A binder for this site on a PadR family transcriptional regulator from Anaerolineales faces a mixed chemical problem. Hydrophobic and aromatic side chains lie among acids and bases, spread over helices, strands and loops, so covering a greasy patch can mean crowding a charge. Nothing here was measured: every structure and outcome came from a computational model.

The target sequence was: MNIKGSLPLLLLHTLSLGPSHGYGIAKEIKRKSQGVLAFSEGTIYPMLHDLENQGLIAAFEEEVKGRTRRYYRLTNAGQKALEKEQQNWQQFTLGVNRVLGEAS

The starting antibody Fv was: VH: EVQLVESGGGVVQPGGSLRLSCAASGFTFSVFSMSWIRQAPGKGLEWVSGINAEGGFTYYRDSVKGRFTISRDNSRKTLYLQMNSLRAEDTAVYYCARDLRNSEDDDGKRYWGQGTTVTVSS VL: DIVMTQTPLSLPVTPGEPASISCRSNQDLSLFGFIGNLEWYLQKPGQSPRLLIYKDSKRASGVPDRFSGSGAGTDFTLRISRVEAEDVGVYYCMQLSYTPYTFGQGTKVDIK

This is the structural model for those sequences.
Amino acid sequence: MNIKGSLPLLLLHTLSLGPSHGYGIAKEIKRKSQGVLAFSEGTIYPMLHDLENQGLIAAFEEEVKGRTRRYYRLTNAGQKALEKEQQNWQQFTLGVNRVLGEAS
Amino acid sequence: EVQLVESGGGVVQPGGSLRLSCAASGFTFSVFSMSWIRQAPGKGLEWVSGINAEGGFTYYRDSVKGRFTISRDNSRKTLYLQMNSLRAEDTAVYYCARDLRNSEDDDGKRYWGQGTTVTVSS
Amino acid sequence: DIVMTQTPLSLPVTPGEPASISCRSNQDLSLFGFIGNLEWYLQKPGQSPRLLIYKDSKRASGVPDRFSGSGAGTDFTLRISRVEAEDVGVYYCMQLSYTPYTFGQGTKVDIK
């Protein structure tokens, strides 16, 4: 299983829970995975730019506590892509578990 | 600062229709998912419907699917709930709610309106 | 649908006393194997619900540090270290891991 290849899925999922900035996304993935998945800013930001160029996320700026920060949100295209990739992941995981002899 | 104001409630007969509105101000409406949540008299809270930021994806509890339609107009900063084929069990206070930011510096507020009352009775 | 079960449904308390409310789901709230998104709300009489805890354990803005949330998977707890008179009302847990989102039945906290 390629964890780095799953980064687009994790980014889209995190943004489906609400808008966030890049550091916030990285921290949320680490928190939700209980530390198993930790990605550097050097990994996260290039992927965010790629997803933005694909129209799957959109950037906006907001002033929070006197500082202007760049946030991202999921677009309709991003939500559609997320749901497709979630279905693909579920089918992949089911198939792997059946090969390994585990209960579904 | 953040305000959500519901309107459009009233008294209707079973089988009737109502359209609820929620006017939003004090935040960037277009970047947040929104929900309708209701509370029947003397009962607990019940999530009814949700919609993503751009409005292309909508979600419903089973008991309202096919009867209720959630929508939004981001240019007018307004959330809607079209309620058709109303039943006595739909009698409730309906709240508009904004979903949270998903970031470390978010103040963790999910904002709710004051609610609008829908009464379905003969 | 995910059923959220709160216990107790009624919790009489004495001011200064600790209080604890349990919320249990009928399914693991992890999404893709990750921790779910559980929230706790307080509804005071005649008011809209107010968020207390989000992301399982984070306190919302303006919520006193006597409130804490813990748990993962199927079992979650809201704790009030020292109940105050202003804490009376109905407490709800809510899961936001899977649509349709669902609330617990509520726990009414009253002064004895």

Binder residues are marked HC (heavy chain) or LC (light chain), numbered sequentially along each chain. Each candidate was made from, and compared with, the baseline, meaning the best design up to that point.

The first candidate changed HC V to P at position 31, E to R at position 54 and S to Q at position 103. V31 had rested on target F60 and R73, E54 had formed a salt bridge with target R73, and S103 had lain against target S20 and H21. The modelled interaction got much weaker, and no reliable pose emerged. Facing one arginine with another plausibly caused repulsion, although the three mutations could not be separated.

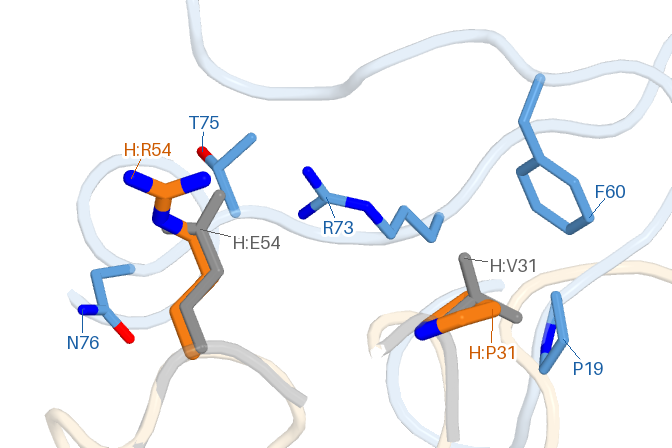
HC E to R at position 54 and V to P at position 31, overlaid on the baseline pose near target F60, R73 and N76, with old side chains gray, new ones orange and target residues blue. The close-ups each come from a single predicted structure, whose polar contacts are dashed; a bond that most other predictions lack is treated as absent in the text.

Next came HC L to S at position 100, with LC L to V at position 31. The HC leucine had grazed target L17, G18 and P19, while the LC leucine had leaned on target H13. This was a far poorer predicted binder, with no dependable placement. Both replacements were smaller, so lost packing may have contributed.

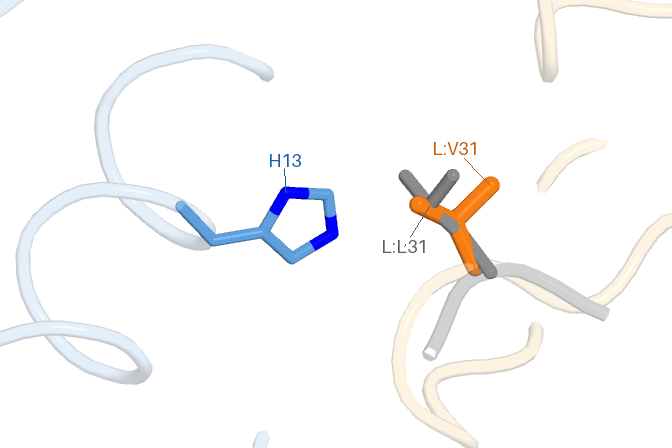
LC L to V at position 31, overlaid on the baseline pose beside target H13.

Candidate 3 made only HC L to M at position 100, at the same light contact in CDR-H3. It was predicted to be very damaging, and the model could not settle on a complex. So marginal a contact did not explain so large an effect.

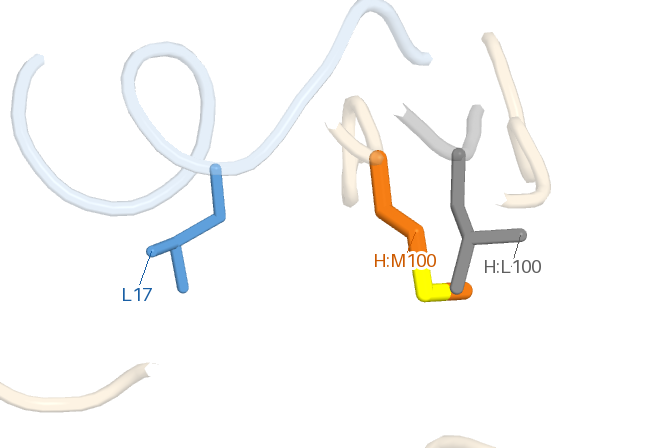
HC L to M at position 100, overlaid on the baseline pose near target L17.

Candidate 4 combined that methionine with HC R to F at position 101, where the arginine had paired with target E62. The modelled interaction got stronger, and both mutations entered the baseline. M100 still only brushed the target, but F101 nestled against target P19, F60, E62, V64 and Y71. Since methionine alone had fared badly, the ring was the likely source of the gain. Burying it among mostly nonpolar neighbours apparently outweighed the lost salt bridge and some lost LC packing.

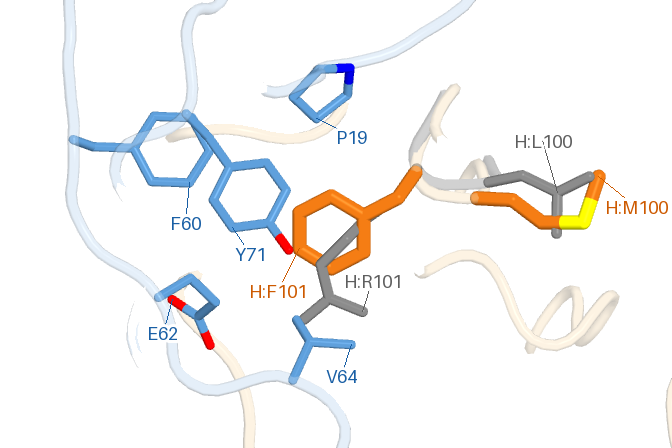
HC R to F at position 101 and L to M at position 100, with target P19, F60, E62, V64 and Y71.

In CDR-L2, candidate 5 changed LC S to D at position 57, which had no stable contact with the target. It was predicted to be harmless but no advance, and was not kept. The aspartate found no partner either, though HC F101 lost its contact with target E62.

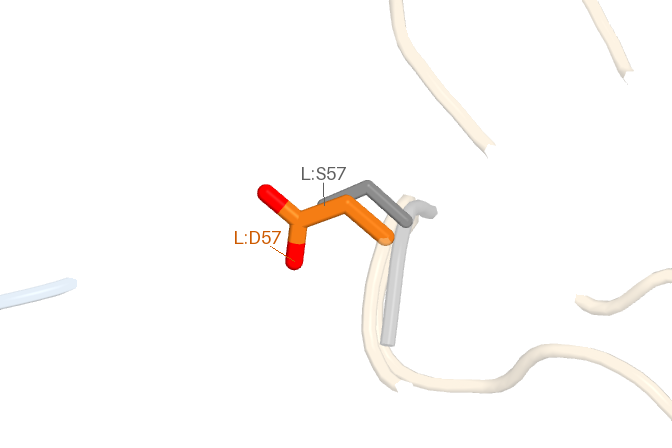
LC S to D at position 57, with no target residue close enough to draw.

Candidate 6 introduced HC N to I at position 52 and G to P at position 55. In this CDR-H2 loop, N52 had hydrogen-bonded to target N76, and G55 had skimmed the same residue. The pair was far inferior by the score and gave no trustworthy pose. Isoleucine cannot supply that side-chain bond and proline restricts the backbone, so either could have disturbed the loop.

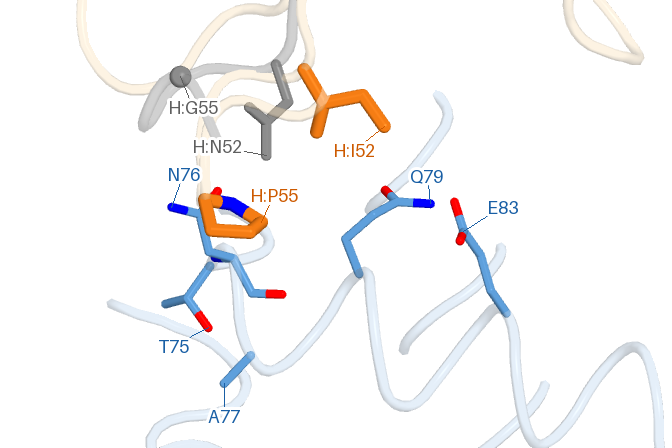
HC N to I at position 52 and G to P at position 55, overlaid on the baseline pose around target N76.

HC E to L at position 54 was then tried alone. The glutamate had paired with target R73, touched T75 and hydrogen-bonded to the backbone of N76. This mutation was predicted to be harmful. Leucine still lay against R73 and N76, and the LC gained some contacts, but both polar bonds were gone. The position seemed to need an acid more than nonpolar bulk.

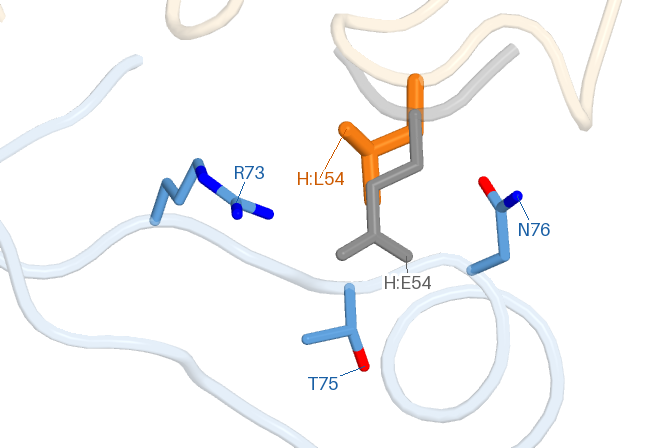
HC E to L at position 54, with target R73, T75 and N76.

Candidate 8 carried HC V to Y at position 31, LC F to L at position 32 and LC N to I at position 37. The old residues had respectively met target F60 and R73, packed against W89 and Q90, and brushed R31 and K32. Predicted binding fell sharply, leaving no credible pose. Tyrosine might have crowded the valine's space, but no single mutation could be blamed.

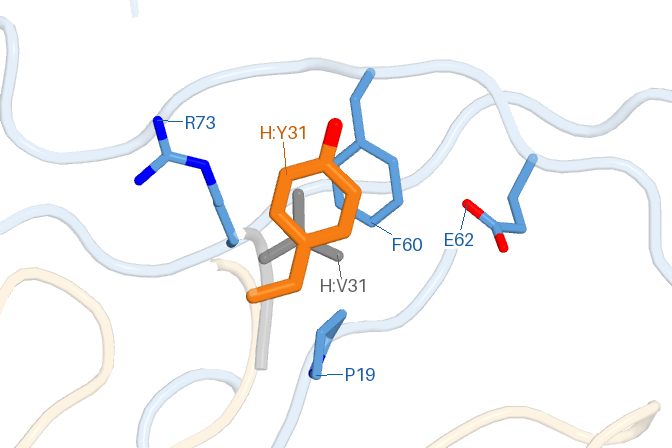
HC V to Y at position 31, with target P19, F60, E62 and R73.

Candidate 9 changed HC G to L at position 56, whose backbone had hydrogen-bonded to target N76. The modelled interaction became much weaker, and its geometry was uncertain. Glycine permits tight turns and close approaches, and leucine probably interfered with one or both.

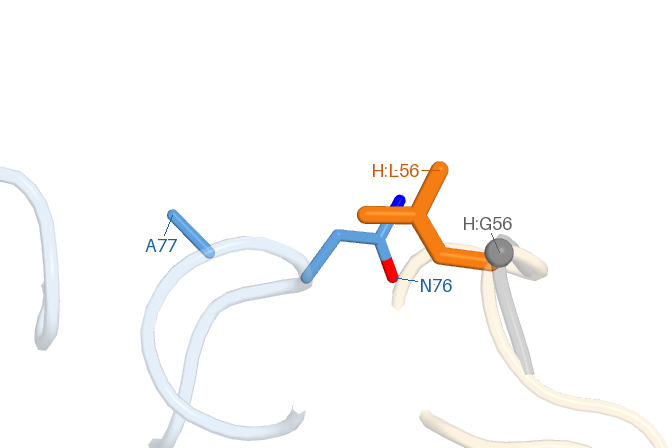
HC G to L at position 56, overlaid on the baseline pose near target N76 and A77.

Three HC mutations made up candidate 10: N to Q at position 52, E to K at position 54 and F to Y at position 57. N52 and E54 had held target N76 and R73, while F57 had spread across target N76, Q79, K80 and E83. The set was predicted to be highly damaging, and no convincing complex formed. A base opposite R73 was again a suspect, though not an isolated one.

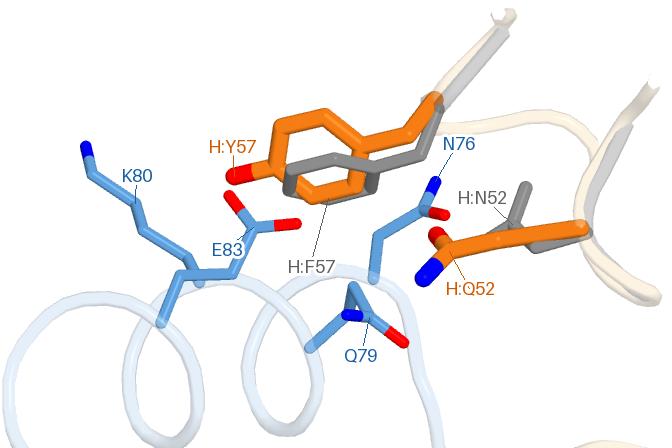
HC F to Y at position 57 and N to Q at position 52, overlaid on the baseline pose with target N76, Q79, K80 and E83.

Candidate 11 paired HC F to Y at position 57, on that same helical surface, with HC G to L at position 55, at the edge of target N76. It was a much poorer predicted binder and could not be placed reliably. Either the added hydroxyl or the loss of a flexible glycine might have been responsible.

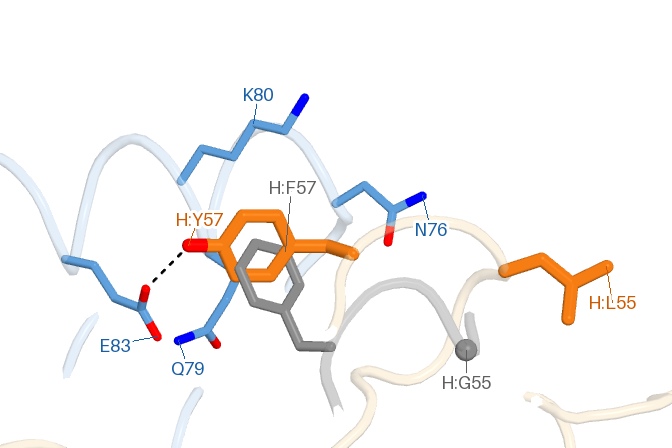
HC F to Y at position 57 and G to L at position 55, with target N76, Q79, K80 and E83.

Candidate 12 took LC F to L at position 32 on its own, replacing the ring that lay against target W89 and Q90. It proved superior by the score and became the baseline. The leucine made no lasting contact, while the backbone of HC D106 gained a hydrogen bond to target K65. Perhaps the smaller residue let the Fv settle differently, as local contacts did not explain the gain. The result also pointed to the other mutations as candidate 8's likely problem.

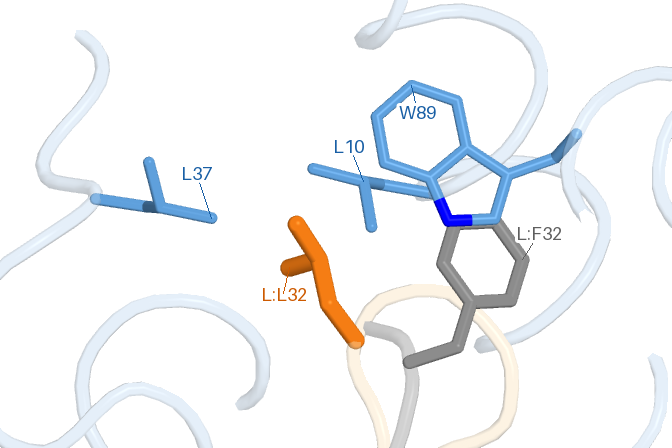
LC F to L at position 32, with the old binder overlaid on the new pose near target L10, L37 and W89.

Candidate 13 combined HC D to S at position 107 with LC K to E at position 55. D107 had only grazed target K65, whereas K55 had formed a salt bridge with target E28 and rested on R31. The modelled interaction got far weaker. S107 merely brushed target V64, and E55 paired with target R31 but sat close to the like charge of E28. That repulsion may have mattered, as may contacts lost by HC F101 and N102.

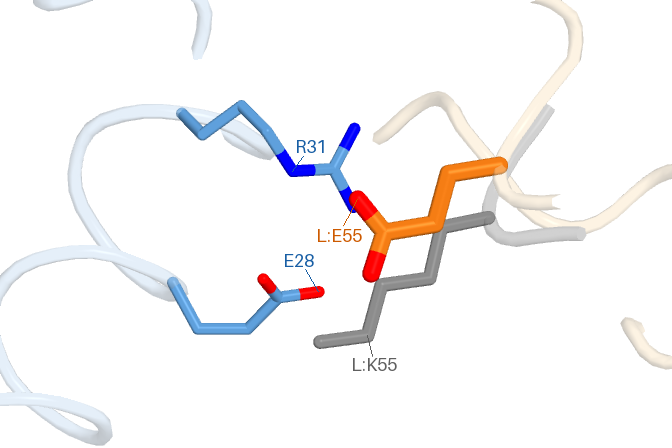
LC K to E at position 55, with target E28 and R31.

Candidate 14 changed LC S to D at position 57, K to L at position 58 and Y to Q at position 98, none of which had consistently touched the target. Together they were predicted to be advantageous, and all were carried forward. The new residues also stayed clear, but packing appeared between HC E54 and target N76, LC L31 and target H13, and LC F34 and target L10. The effect was presumably indirect and could not be assigned to one mutation.

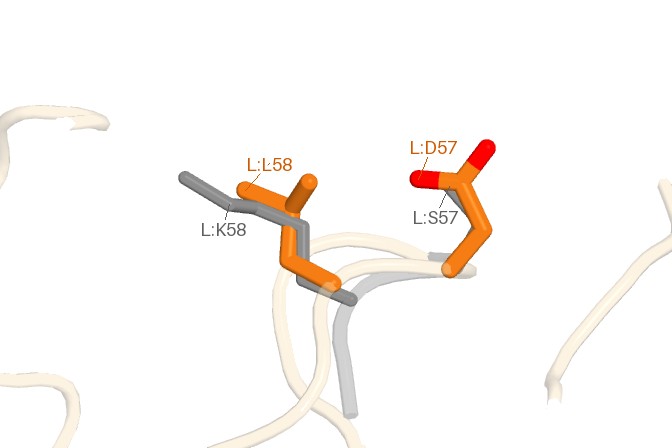
LC K to L at position 58 and S to D at position 57, with no target residue close enough to draw.

Candidate 15 made HC S to D at position 30, E to D at position 54 and F to L at position 57. S30 had skimmed target R73, E54 had bonded to R73 and N76, and F57 had covered the helix from N76 to E83. The combination was far inferior by the score. D30 stayed peripheral and D54 kept both polar bonds, but L57 reached only target Q79, and LC I35 lost its hold on target K32 and Q34. Losing the broad ring was a plausible, unproven cause.

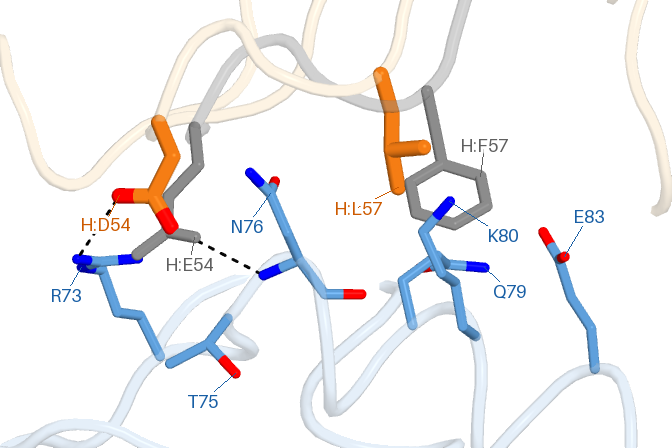
HC E to D at position 54 and F to L at position 57, with target R73, N76, Q79, K80 and E83.

Candidate 16 changed HC T to E at position 28, where threonine had hydrogen-bonded to target E62. It was predicted to be harmful and was dropped. The glutamate scarcely reached E62, probably because a hydrogen-bond donor had given way to a like charge.

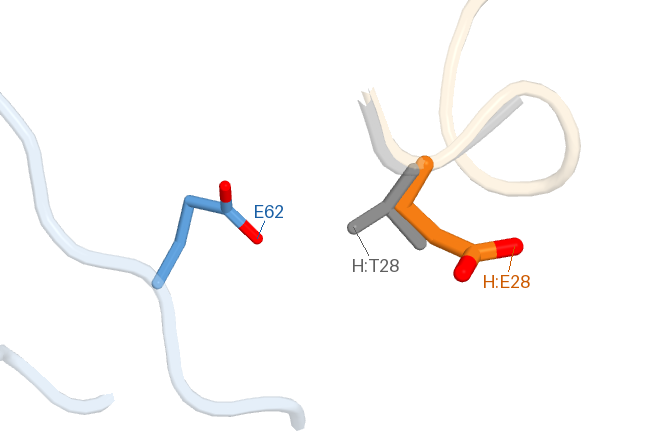
HC T to E at position 28, with target E62.

The best design was therefore candidate 14, a far better predicted binder than the start, although its modelled interface was only moderately confident. It carried HC M100 and F101, with LC L32, D57, L58 and Q98.

Its sequence was: VH: EVQLVESGGGVVQPGGSLRLSCAASGFTFSVFSMSWIRQAPGKGLEWVSGINAEGGFTYYRDSVKGRFTISRDNSRKTLYLQMNSLRAEDTAVYYCARDMFNSEDDDGKRYWGQGTTVTVSS VL: DIVMTQTPLSLPVTPGEPASISCRSNQDLSLLGFIGNLEWYLQKPGQSPRLLIYKDDLRASGVPDRFSGSGAGTDFTLRISRVEAEDVGVYYCMQLSQTPYTFGQGTKVDIK

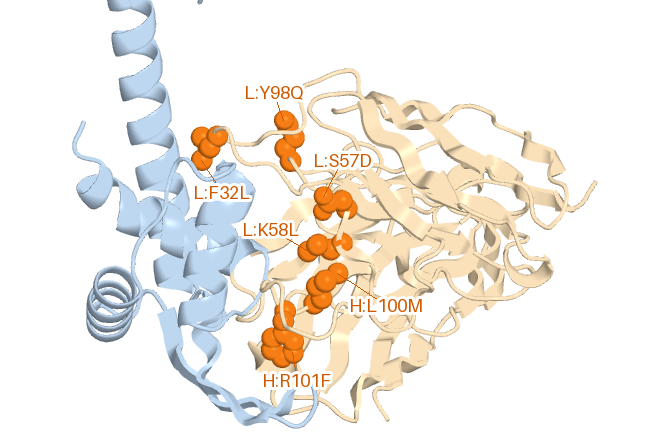
The whole final complex, with the target pale blue, the binder pale orange and side chains that differ from the start as orange spheres.

For this target, the predictions favored an aromatic ring at HC 101 against target P19, F60, V64 and Y71, an acid at HC 54 for target R73, a hydrogen-bond donor at HC 28 for target E62, and glycine at HC 56 beside target N76. Evidence from combined mutations also supported keeping HC V31, N52, G55 and F57, and a base at LC 55 for target E28. HC N102 and LC F34, never mutated, supplied further hydrogen bonds and hydrophobic packing respectively. At LC 32, leucine was preferred to a ring despite touching less. The predictions argued against placing like charges opposite target R73, E62 or E28, and against adding bulk or rigidity to the glycine turn of CDR-H2.